# Shaping a nanobody against the Pathogenicity locus protein

The starting design is a nanobody that rests its three binding loops (CDRs) and part of its framework against a helix and neighbouring loops of the Pathogenicity locus protein.

Target, possibly a single domain of that protein: MDKNKSKNTDLESVPGVGKNIAQDLRDMGINRVDELKGQDPEDMYARLTILRGRHIDRCMLYVFRCAVYYASNDKHDPELLKWWNWKDI

Starting binder: EVQLVESGGGLVQAGGSLRLSCAASGFTFSGKTMYWYRQAPGKQRVVVASITSKWRPAYSNSVKGRFTISRDNAKNTVYLQMNSLKPEDTAVYYCARDESSGYNDADHWGQGTQVTVSS

Predicted starting complex, target first:
């Protein structure tokens, strides 16, 4: 059900990514789940901060770390799908 | 204690250049994304440049092409080279680290350095 579609289309299928964060990703030019592969979460967080012109809660960095992990792997450790487990790595 | 000390500001004619420095201490500088913010009178602080722990810079559209952020991890220092300065660049400039940039109190920001660009 979610194999090929979640890799290629719906950003909201990514753990921790709802409609607001999916829009943040689209505003940065990331429109599909497979486009997260190869991204650097620190760079994504810095780019979003610049784009919005203001501080972005650091939890967004943790969400980006989780999102890149999700998109970059076919199989996932369930604990690594919890974005709060990606703090300060 | 975290300290961020900005310097290098001043009065400059439009079209001129300044180089800002930010000496950092009290944290692991090499592992942090560093930012330059500015605050014009009566306005909120806004970010104008960032540089990641992997030396990747990013700039707001208002300064892209004119400002260059750099870092020297051996000196725990971040720099902002400002060229082709315009009167709208007049502001107090602050550096920030990625963890503290969301705080508004004086314990998380330095005094900043004033840049004034005359037309």
């Amino acid at each position: 059900m979610d194999k090929n579609k979640s890799k290629n289309t719906d950003l909201e299928s990514v753990p921790g990514v709802g409609k607001n964060i999916a829009q943040d990703l689209r505003d940065m030019g990331i429109n599909r789940v497979d486009e997260l592969k190869g991204q650097d979460p620190e760079d994504m967080y810095a780019r979003l901060t610049i784009l919005r012109g203001r501080h972005i809660d650091r939890c967004m960095l943790y969400v980006f770390r989780c999102a890149v992990y999700y998109a970059s792997n076919d199989k996932h450790d369930p604990e690594l799908l919890k974005w709060w487990n990606w703090k300060d790595i | 204690e975290v300290q961020l000390v900005e310097s290098g500001g001043g009065l400059v004619q439009a079209g001129g250049s300044l180089r800002l420095s930010c000496a950092a201490s009290g944290f692991t500088f090499s592992g942090k994304t560093m930012y330059w913010y500015r605050q014009a009178p009566g306005k909120q602080r806004v970010v104008v440049a960032s540089i990641t722990s992997k030396w990747r810079p990013a700039y707001s559209n208002s300064v892209k092409g004119r400002f260059t952020i750099s870092r020297d991890n051996a000196k725990n220092t971040v720099y902002l080279q400002m060229n082709s300065l315009k009167p709208e660049d007049t502001a107090v400039y602050y550096c920030a680290r990625d963890e503290s940039s969301g705080y508004n109190d004086a314990d998380h920001w330095g005094q900043g350095t004033q840049v004034t660009v005359s037309s």

Numbering runs sequentially along each chain, without an antibody scheme. All structures and binding effects here are computed predictions and should not be taken for experimental results.

At an acidic patch, binder Lys54 forms a salt bridge with target Asp40, binder Thr33 and Ser53 hydrogen-bond to target Glu42, and binder Arg56 lies against target Asp43. Further along, binder Tyr35, Val47 and Ser50 cover target Thr49 and Ile50. In CDR3, binder Asp98 pairs with target Arg58.

Each mutant is compared with the parent sequence, meaning the best design up to that point.

## The target helix and its acidic end

Would you expect Ala58Ser + Tyr59Met to loosen this binder's hold on the target?

Prediction: No, the modelled hold tightens. Binder Ala58 only grazes target Ile50, whereas serine settles against it; binder position 59 stays marginal with either side chain. The slightly larger serine may fit more snugly, though this pair cannot apportion the credit. Both changes enter the parent sequence.

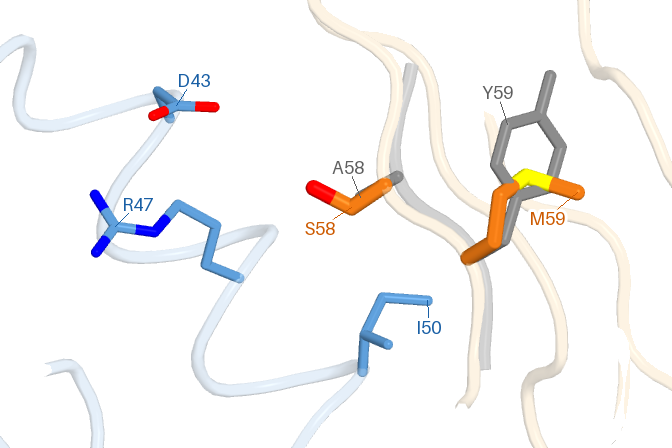
Ala58Ser + Tyr59Met near target Asp43, Arg47 and Ile50, with old side chains gray, new ones orange and target residues blue. The close-ups each come from a single predicted structure, whose polar contacts are dashed; the text counts only contacts that most of the models share.

Is Ser58Ala + Tyr103Ser worth making?

Prediction: Probably not; binding is predicted to fall. Alanine still rests on target Ile50 but lacks the hydroxyl, and binder position 103 loses its faint contact with target His55. Either loss could matter, and neither change is kept.

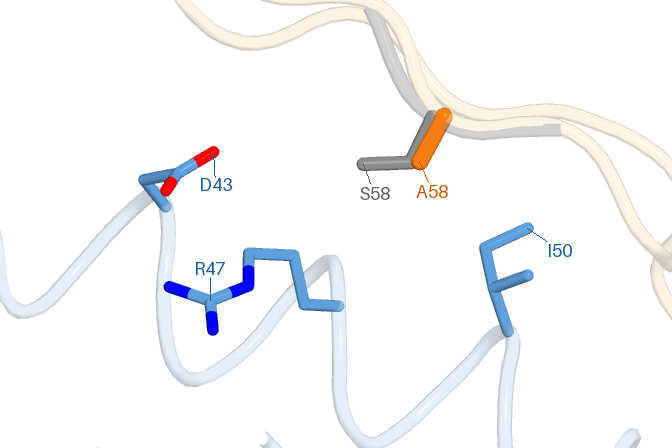
Ser58Ala beside target Asp43, Arg47 and Ile50.

What is the verdict on Ser53Leu + Ser58Gln?

Prediction: Unfavourable, with much weaker binding expected, so the parent sequence stands. The mutant has no reliable placement on the target. Leucine cannot reproduce serine's side-chain hydrogen bond to target Glu42, and glutamine may crowd target Ile50, but both explanations are inferences from the parent structure.

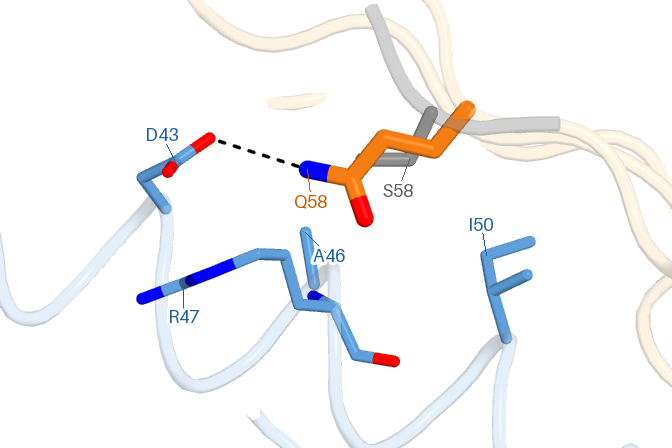
Ser58Gln among target Asp43, Ala46, Arg47 and Ile50.

Does Arg56Tyr + Tyr103Gln compromise binding?

Prediction: Yes, computed binding weakens, and the pair is dropped. Binder Tyr56 lies against target Asp40 and Asp43, but its neutral ring cannot replace the salt bridge that arginine makes with Asp43 in the parent sequence. That is a plausible cost, although binder position 103 also loses its light touch on target His55.

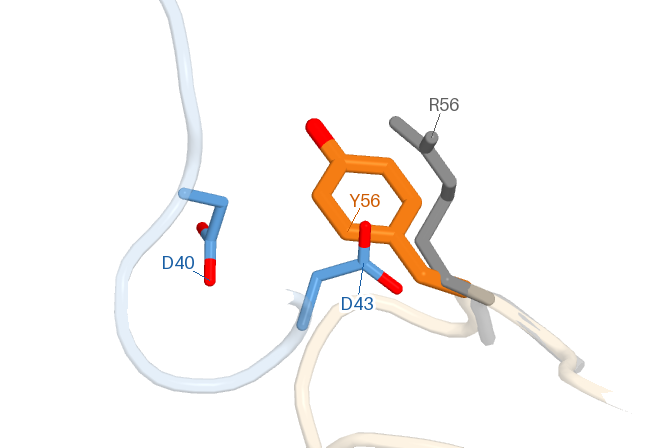
Arg56Tyr next to target Asp40 and Asp43.

Would you expect Thr33Ile + Lys54Arg to weaken the binder's grip?

Prediction: No, the grip is predicted to strengthen. Binder position 33 trades a hydrogen bond to target Glu42 for packing across Glu42, Tyr45 and Ala46, while binder Arg54 preserves the salt bridge to target Asp40. Broader nonpolar contact may outweigh the lost bond, though arginine could contribute too. Both changes are carried forward.

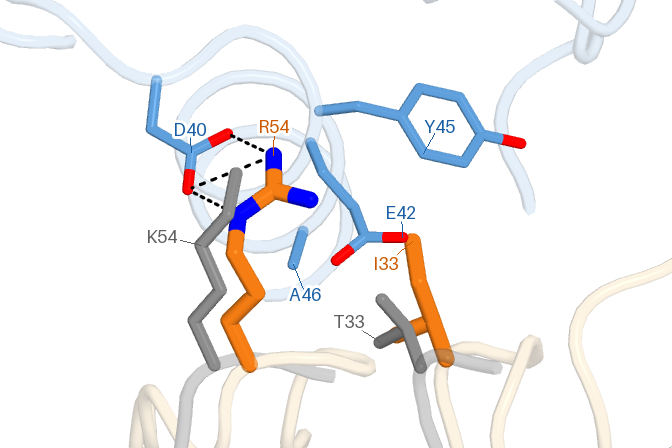
Thr33Ile + Lys54Arg with target Asp40, Glu42, Tyr45 and Ala46.

Would Tyr35Asn + Ser58Trp be worthwhile?

Prediction: Probably not; predicted binding falls steeply, and the pair is discarded. No dependable bound structure emerges. Asparagine removes the ring that covers target Thr49, and tryptophan may be too bulky for serine's place beside target Ile50.

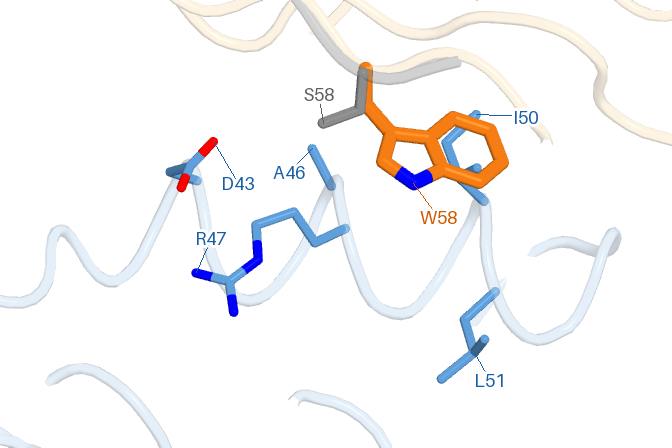
Ser58Trp laid onto the parent pose, near target Ala46, Arg47, Ile50 and Leu51.

## Charged and polar contacts at both ends

How should we judge Asp98Arg + Glu99Arg?

Prediction: Unfavourably, with far weaker binding computed. In the parent sequence, binder Asp98 forms a salt bridge with target Arg58, and binder Glu99 brushes target His55 and Arg58. Two positive side chains would probably repel that arginine, although the mutant's position is too uncertain to show it. Both acids stay.

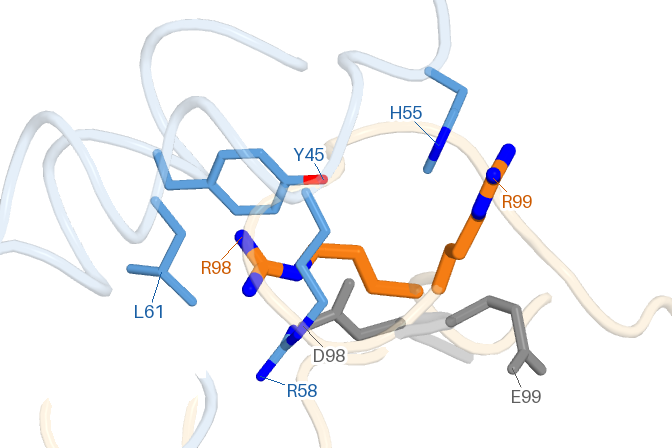
Asp98Arg + Glu99Arg laid onto the parent pose, with target Tyr45, His55, Arg58 and Leu61.

Can you tell whether Ser53Asn compromises binding?

Prediction: It does, severely in the model, so serine stays. Binder Ser53 holds target Glu42 through backbone and side-chain hydrogen bonds. Asparagine makes neither, and neighbouring binder Thr52 also loses its packing on that glutamate. This single change suggests that polarity is insufficient here: serine's short reach seems to set the local geometry.

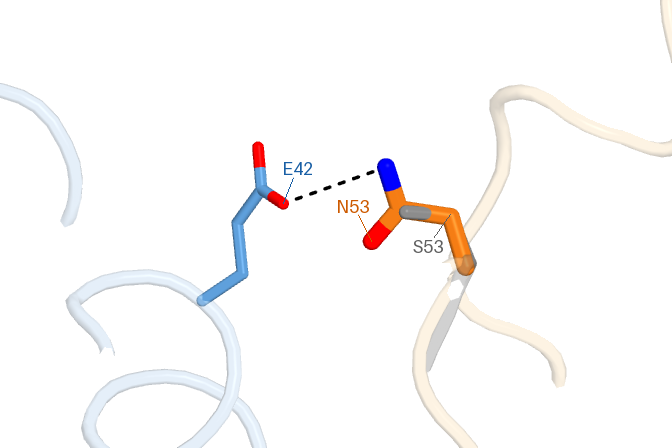
Ser53Asn beside target Glu42.

## The helix face from Tyr45 to Ile50

Would you expect Ser58Ala alone to loosen the hold?

Prediction: Yes, the computed hold loosens, and serine is retained. Both side chains rest against target Ile50, so the contacts do not explain the difference. The result does show that binder Ser58 matters in its own right, which may account for part of the earlier paired outcomes.

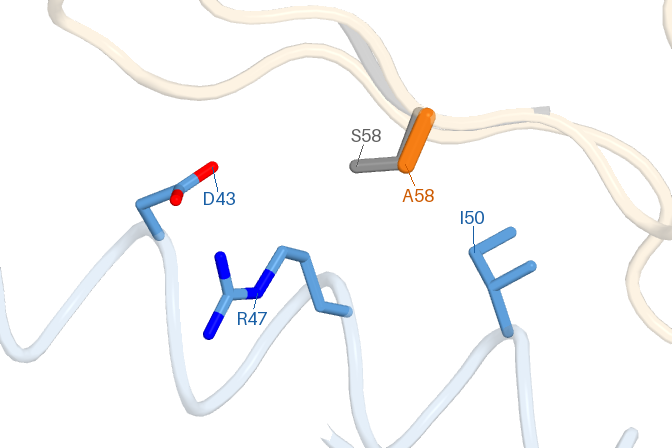
Ser58Ala with target Asp43, Arg47 and Ile50.

Is there anything to gain from Ser50Lys + Gly102Ala?

Prediction: Probably not; a large loss of binding is expected, and neither change is adopted. The mutant cannot be placed with confidence. A long, charged lysine may fit poorly where binder Ser50 meets hydrophobic target Ile50. Alanine could also restrict CDR3 where binder Gly102 skims target His55.

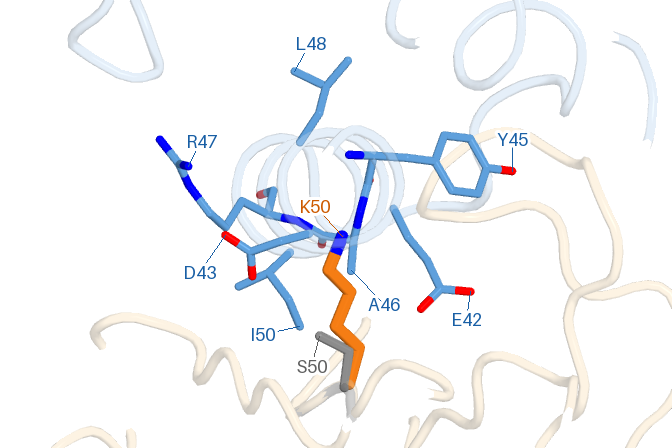
Ser50Lys laid onto the parent pose, near target residues including Ala46, Arg47 and Ile50.

What is the verdict on Tyr35Ile + Ser100Asp?

Prediction: Unfavourable, with predicted binding much reduced; the parent sequence is unchanged. The bound arrangement is uncertain, but isoleucine may fail to cover target Thr49 as tyrosine does. Binder Ser100 lightly touches target Arg58, Tyr62 and Asp88, so an aspartate there could meet both attraction and repulsion.

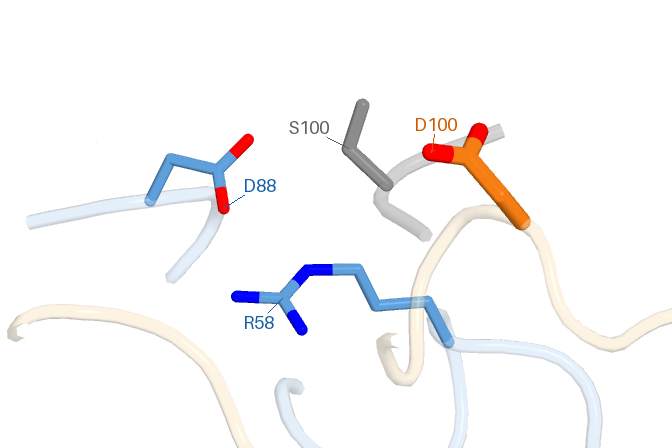
Ser100Asp laid onto the parent pose, with target Arg58 and Asp88.

Does Ile33Leu + Arg56Tyr impair binding?

Prediction: Yes, modelled binding is greatly impaired, and the pair is set aside. Leucine meets the same target residues as isoleucine: Glu42, Tyr45 and Ala46. Tyrosine keeps arginine's contact with target Asp43 and adds Asp40, so the contacts alone do not explain the drop. Losing positive charge beside these acids is a possible cause, shared with the earlier Arg56Tyr mutant, and leucine's different branching may add to it.

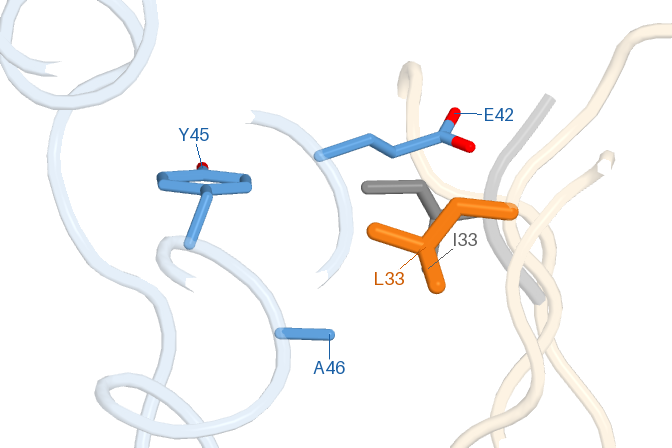
Ile33Leu against target Glu42, Tyr45 and Ala46.

Would you expect Tyr35Leu to slacken the binder's hold?

Prediction: Yes, the predicted hold is far looser, so tyrosine remains. Without its ring on target Thr49, the binder finds no convincing pose. This isolates position 35 and agrees with the mutants carrying asparagine or isoleucine there. Hydrophobicity alone appears unable to replace tyrosine's reach and flat surface.

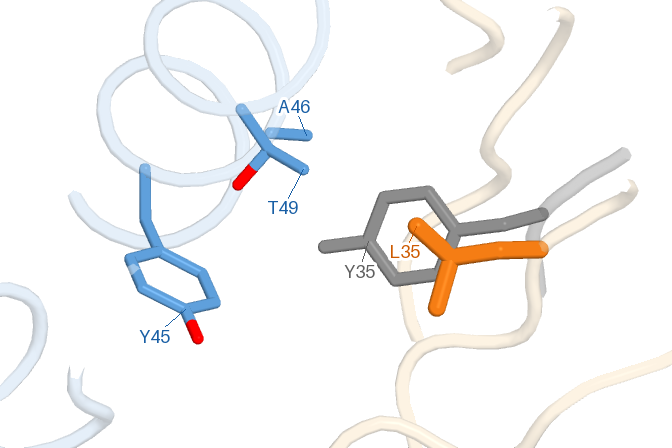
Tyr35Leu near target Tyr45, Ala46 and Thr49.

## CDR3 and the surface around target His55 and Arg58

Is Asp107Leu worth making?

Prediction: Probably, yes. A gain in binding is predicted. Binder Asp107 has no lasting target contact, whereas leucine lies against target His55. Binder framework residue Tyr37 also gains a hydrogen bond to that histidine's backbone. A nonpolar side chain against the ring may help seat this target loop, and the change joins the parent sequence.

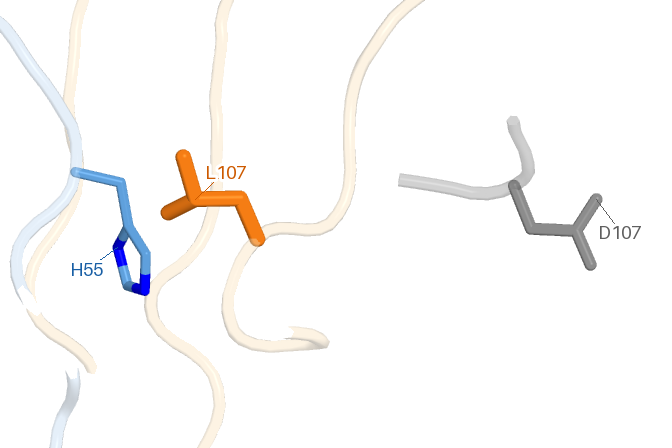
Asp107Leu beside target His55, with the earlier binder laid onto the mutant's pose.

How does Glu99Lys + Ser100Val fare?

Prediction: Unfavourably, with weaker binding expected, so it is not kept. Binder position 99 retains its backbone hydrogen bond to target Arg58, but lysine brings a like charge that may repel it. Binder Val100 still grazes that arginine while losing serine's faint contacts with target Tyr62 and Asp88.

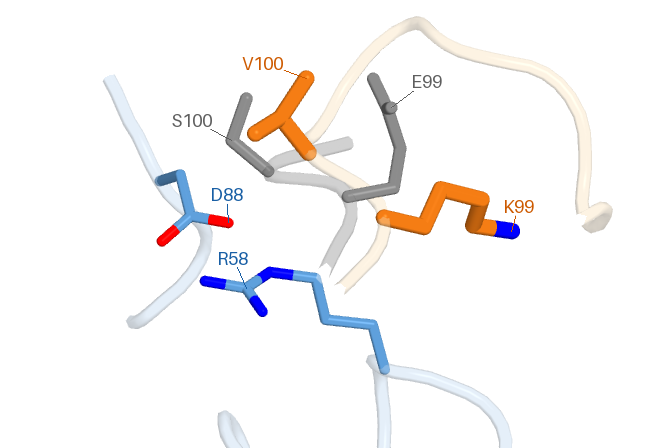
Glu99Lys + Ser100Val near target Arg58 and Asp88.

Can you tell whether Ser100Pro + Tyr103Ser compromises binding?

Prediction: Computed binding is essentially intact. Proline keeps only a light touch on target Arg58, where serine's contacts are already slight, and neither side chain at binder position 103 steadily engages the target. Both positions appear peripheral in this setting. With no gain, the parent sequence stands.

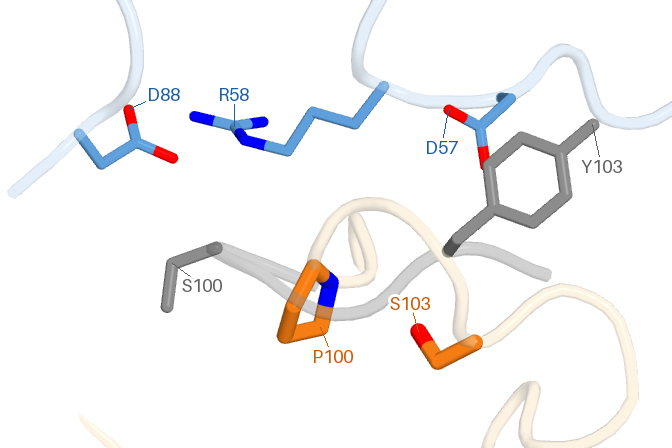
Ser100Pro + Tyr103Ser with target Asp57, Arg58 and Asp88.

Would you expect Ser100Val + Ala106Gly to loosen the hold?

Prediction: No, the modelled hold is about the same, and the pair is not adopted. Valine sits more fully against target Arg58, and binder Asp98 gains a hydrogen bond to target Tyr45. Glycine, however, gives up most of alanine's contact with target His55. These effects may cancel.

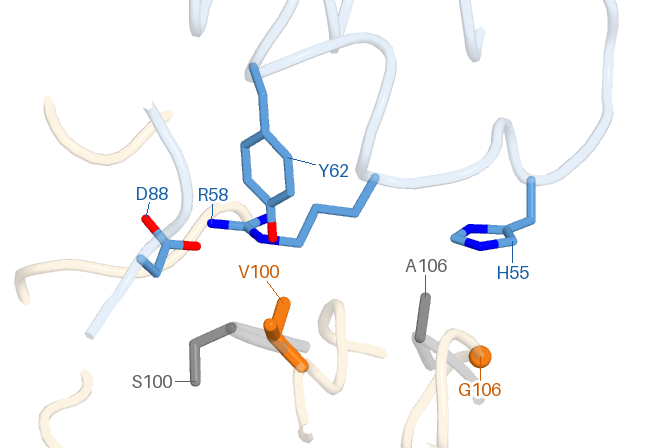
Ser100Val + Ala106Gly among target His55, Arg58, Tyr62 and Asp88.

Is Pro57Thr + Ser100Val worth it?

Prediction: Not for binding; little difference is expected, and the parent sequence stays. Binder position 57 makes no lasting target contact either way. Valine loses serine's glancing contacts, while binder Asp105 gains a hydrogen bond to the backbone of target Arg58. Since Ser100Val appears in two neutral mutants, Glu99Lys is the likelier cause of the loss when those two are combined.

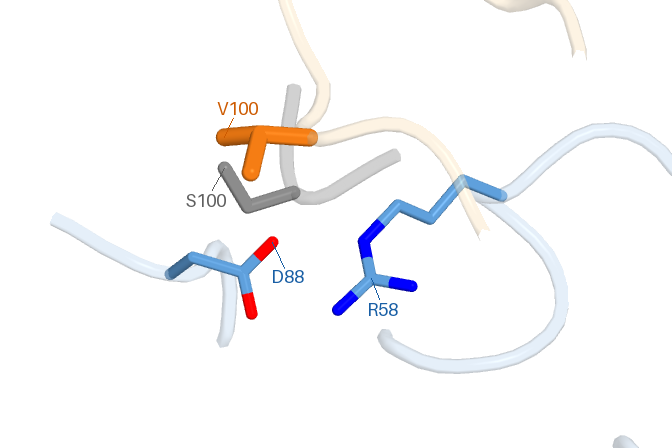
Ser100Val near target Arg58 and Asp88.

## The whole interface

The best design carries Thr33Ile + Lys54Arg + Ala58Ser + Tyr59Met + Asp107Leu. It is predicted to bind far better than the starting design, with moderate confidence in the modelled interface.

Final binder: EVQLVESGGGLVQAGGSLRLSCAASGFTFSGKIMYWYRQAPGKQRVVVASITSRWRPSMSNSVKGRFTISRDNAKNTVYLQMNSLKPEDTAVYYCARDESSGYNDALHWGQGTQVTVSS

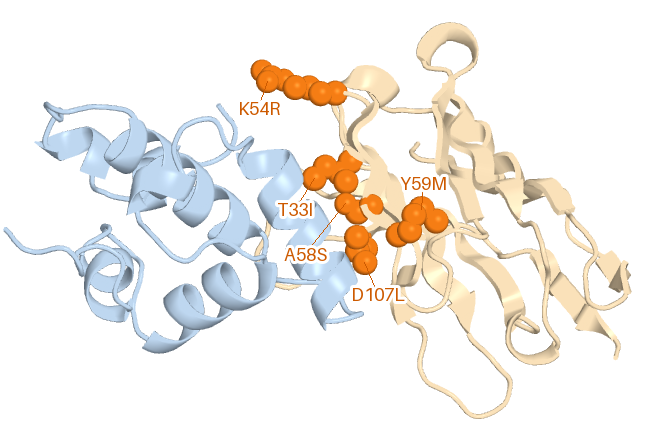
The final complex, with the target pale blue, the binder pale orange and side chains that differ from the start as orange spheres.

Along the target helix, the predictions favour binder Tyr35 over target Thr49, and small serines at binder positions 50 and 58 against target Ile50. Binder Val47 covers both target residues and shares a backbone hydrogen bond with target Gly53. Binder Ile33 offers nonpolar contact to target Glu42 and Tyr45, though its benefit is never separated from that of binder Arg54, whose salt bridge is not among the final contacts.

At the charged ends, they favour binder Ser53 bonded to target Glu42, a positive binder Arg56 beside target Asp43, and acidic binder residues 98 and 99 near target Arg58. Target His55 suits nonpolar contact from binder Ala106 and Leu107, with binder Tyr37 bonding to its backbone. Binder position 100 appears more tolerant.

Single changes give the clearest support for binder Tyr35, Ser53, Ser58 and Leu107. The predictions argue against removing the ring at binder position 35 or enlarging 53. On the evidence of paired changes, they also discourage bulk at 50 or 58, loss of the positive charge at 56, and positive side chains facing target Arg58.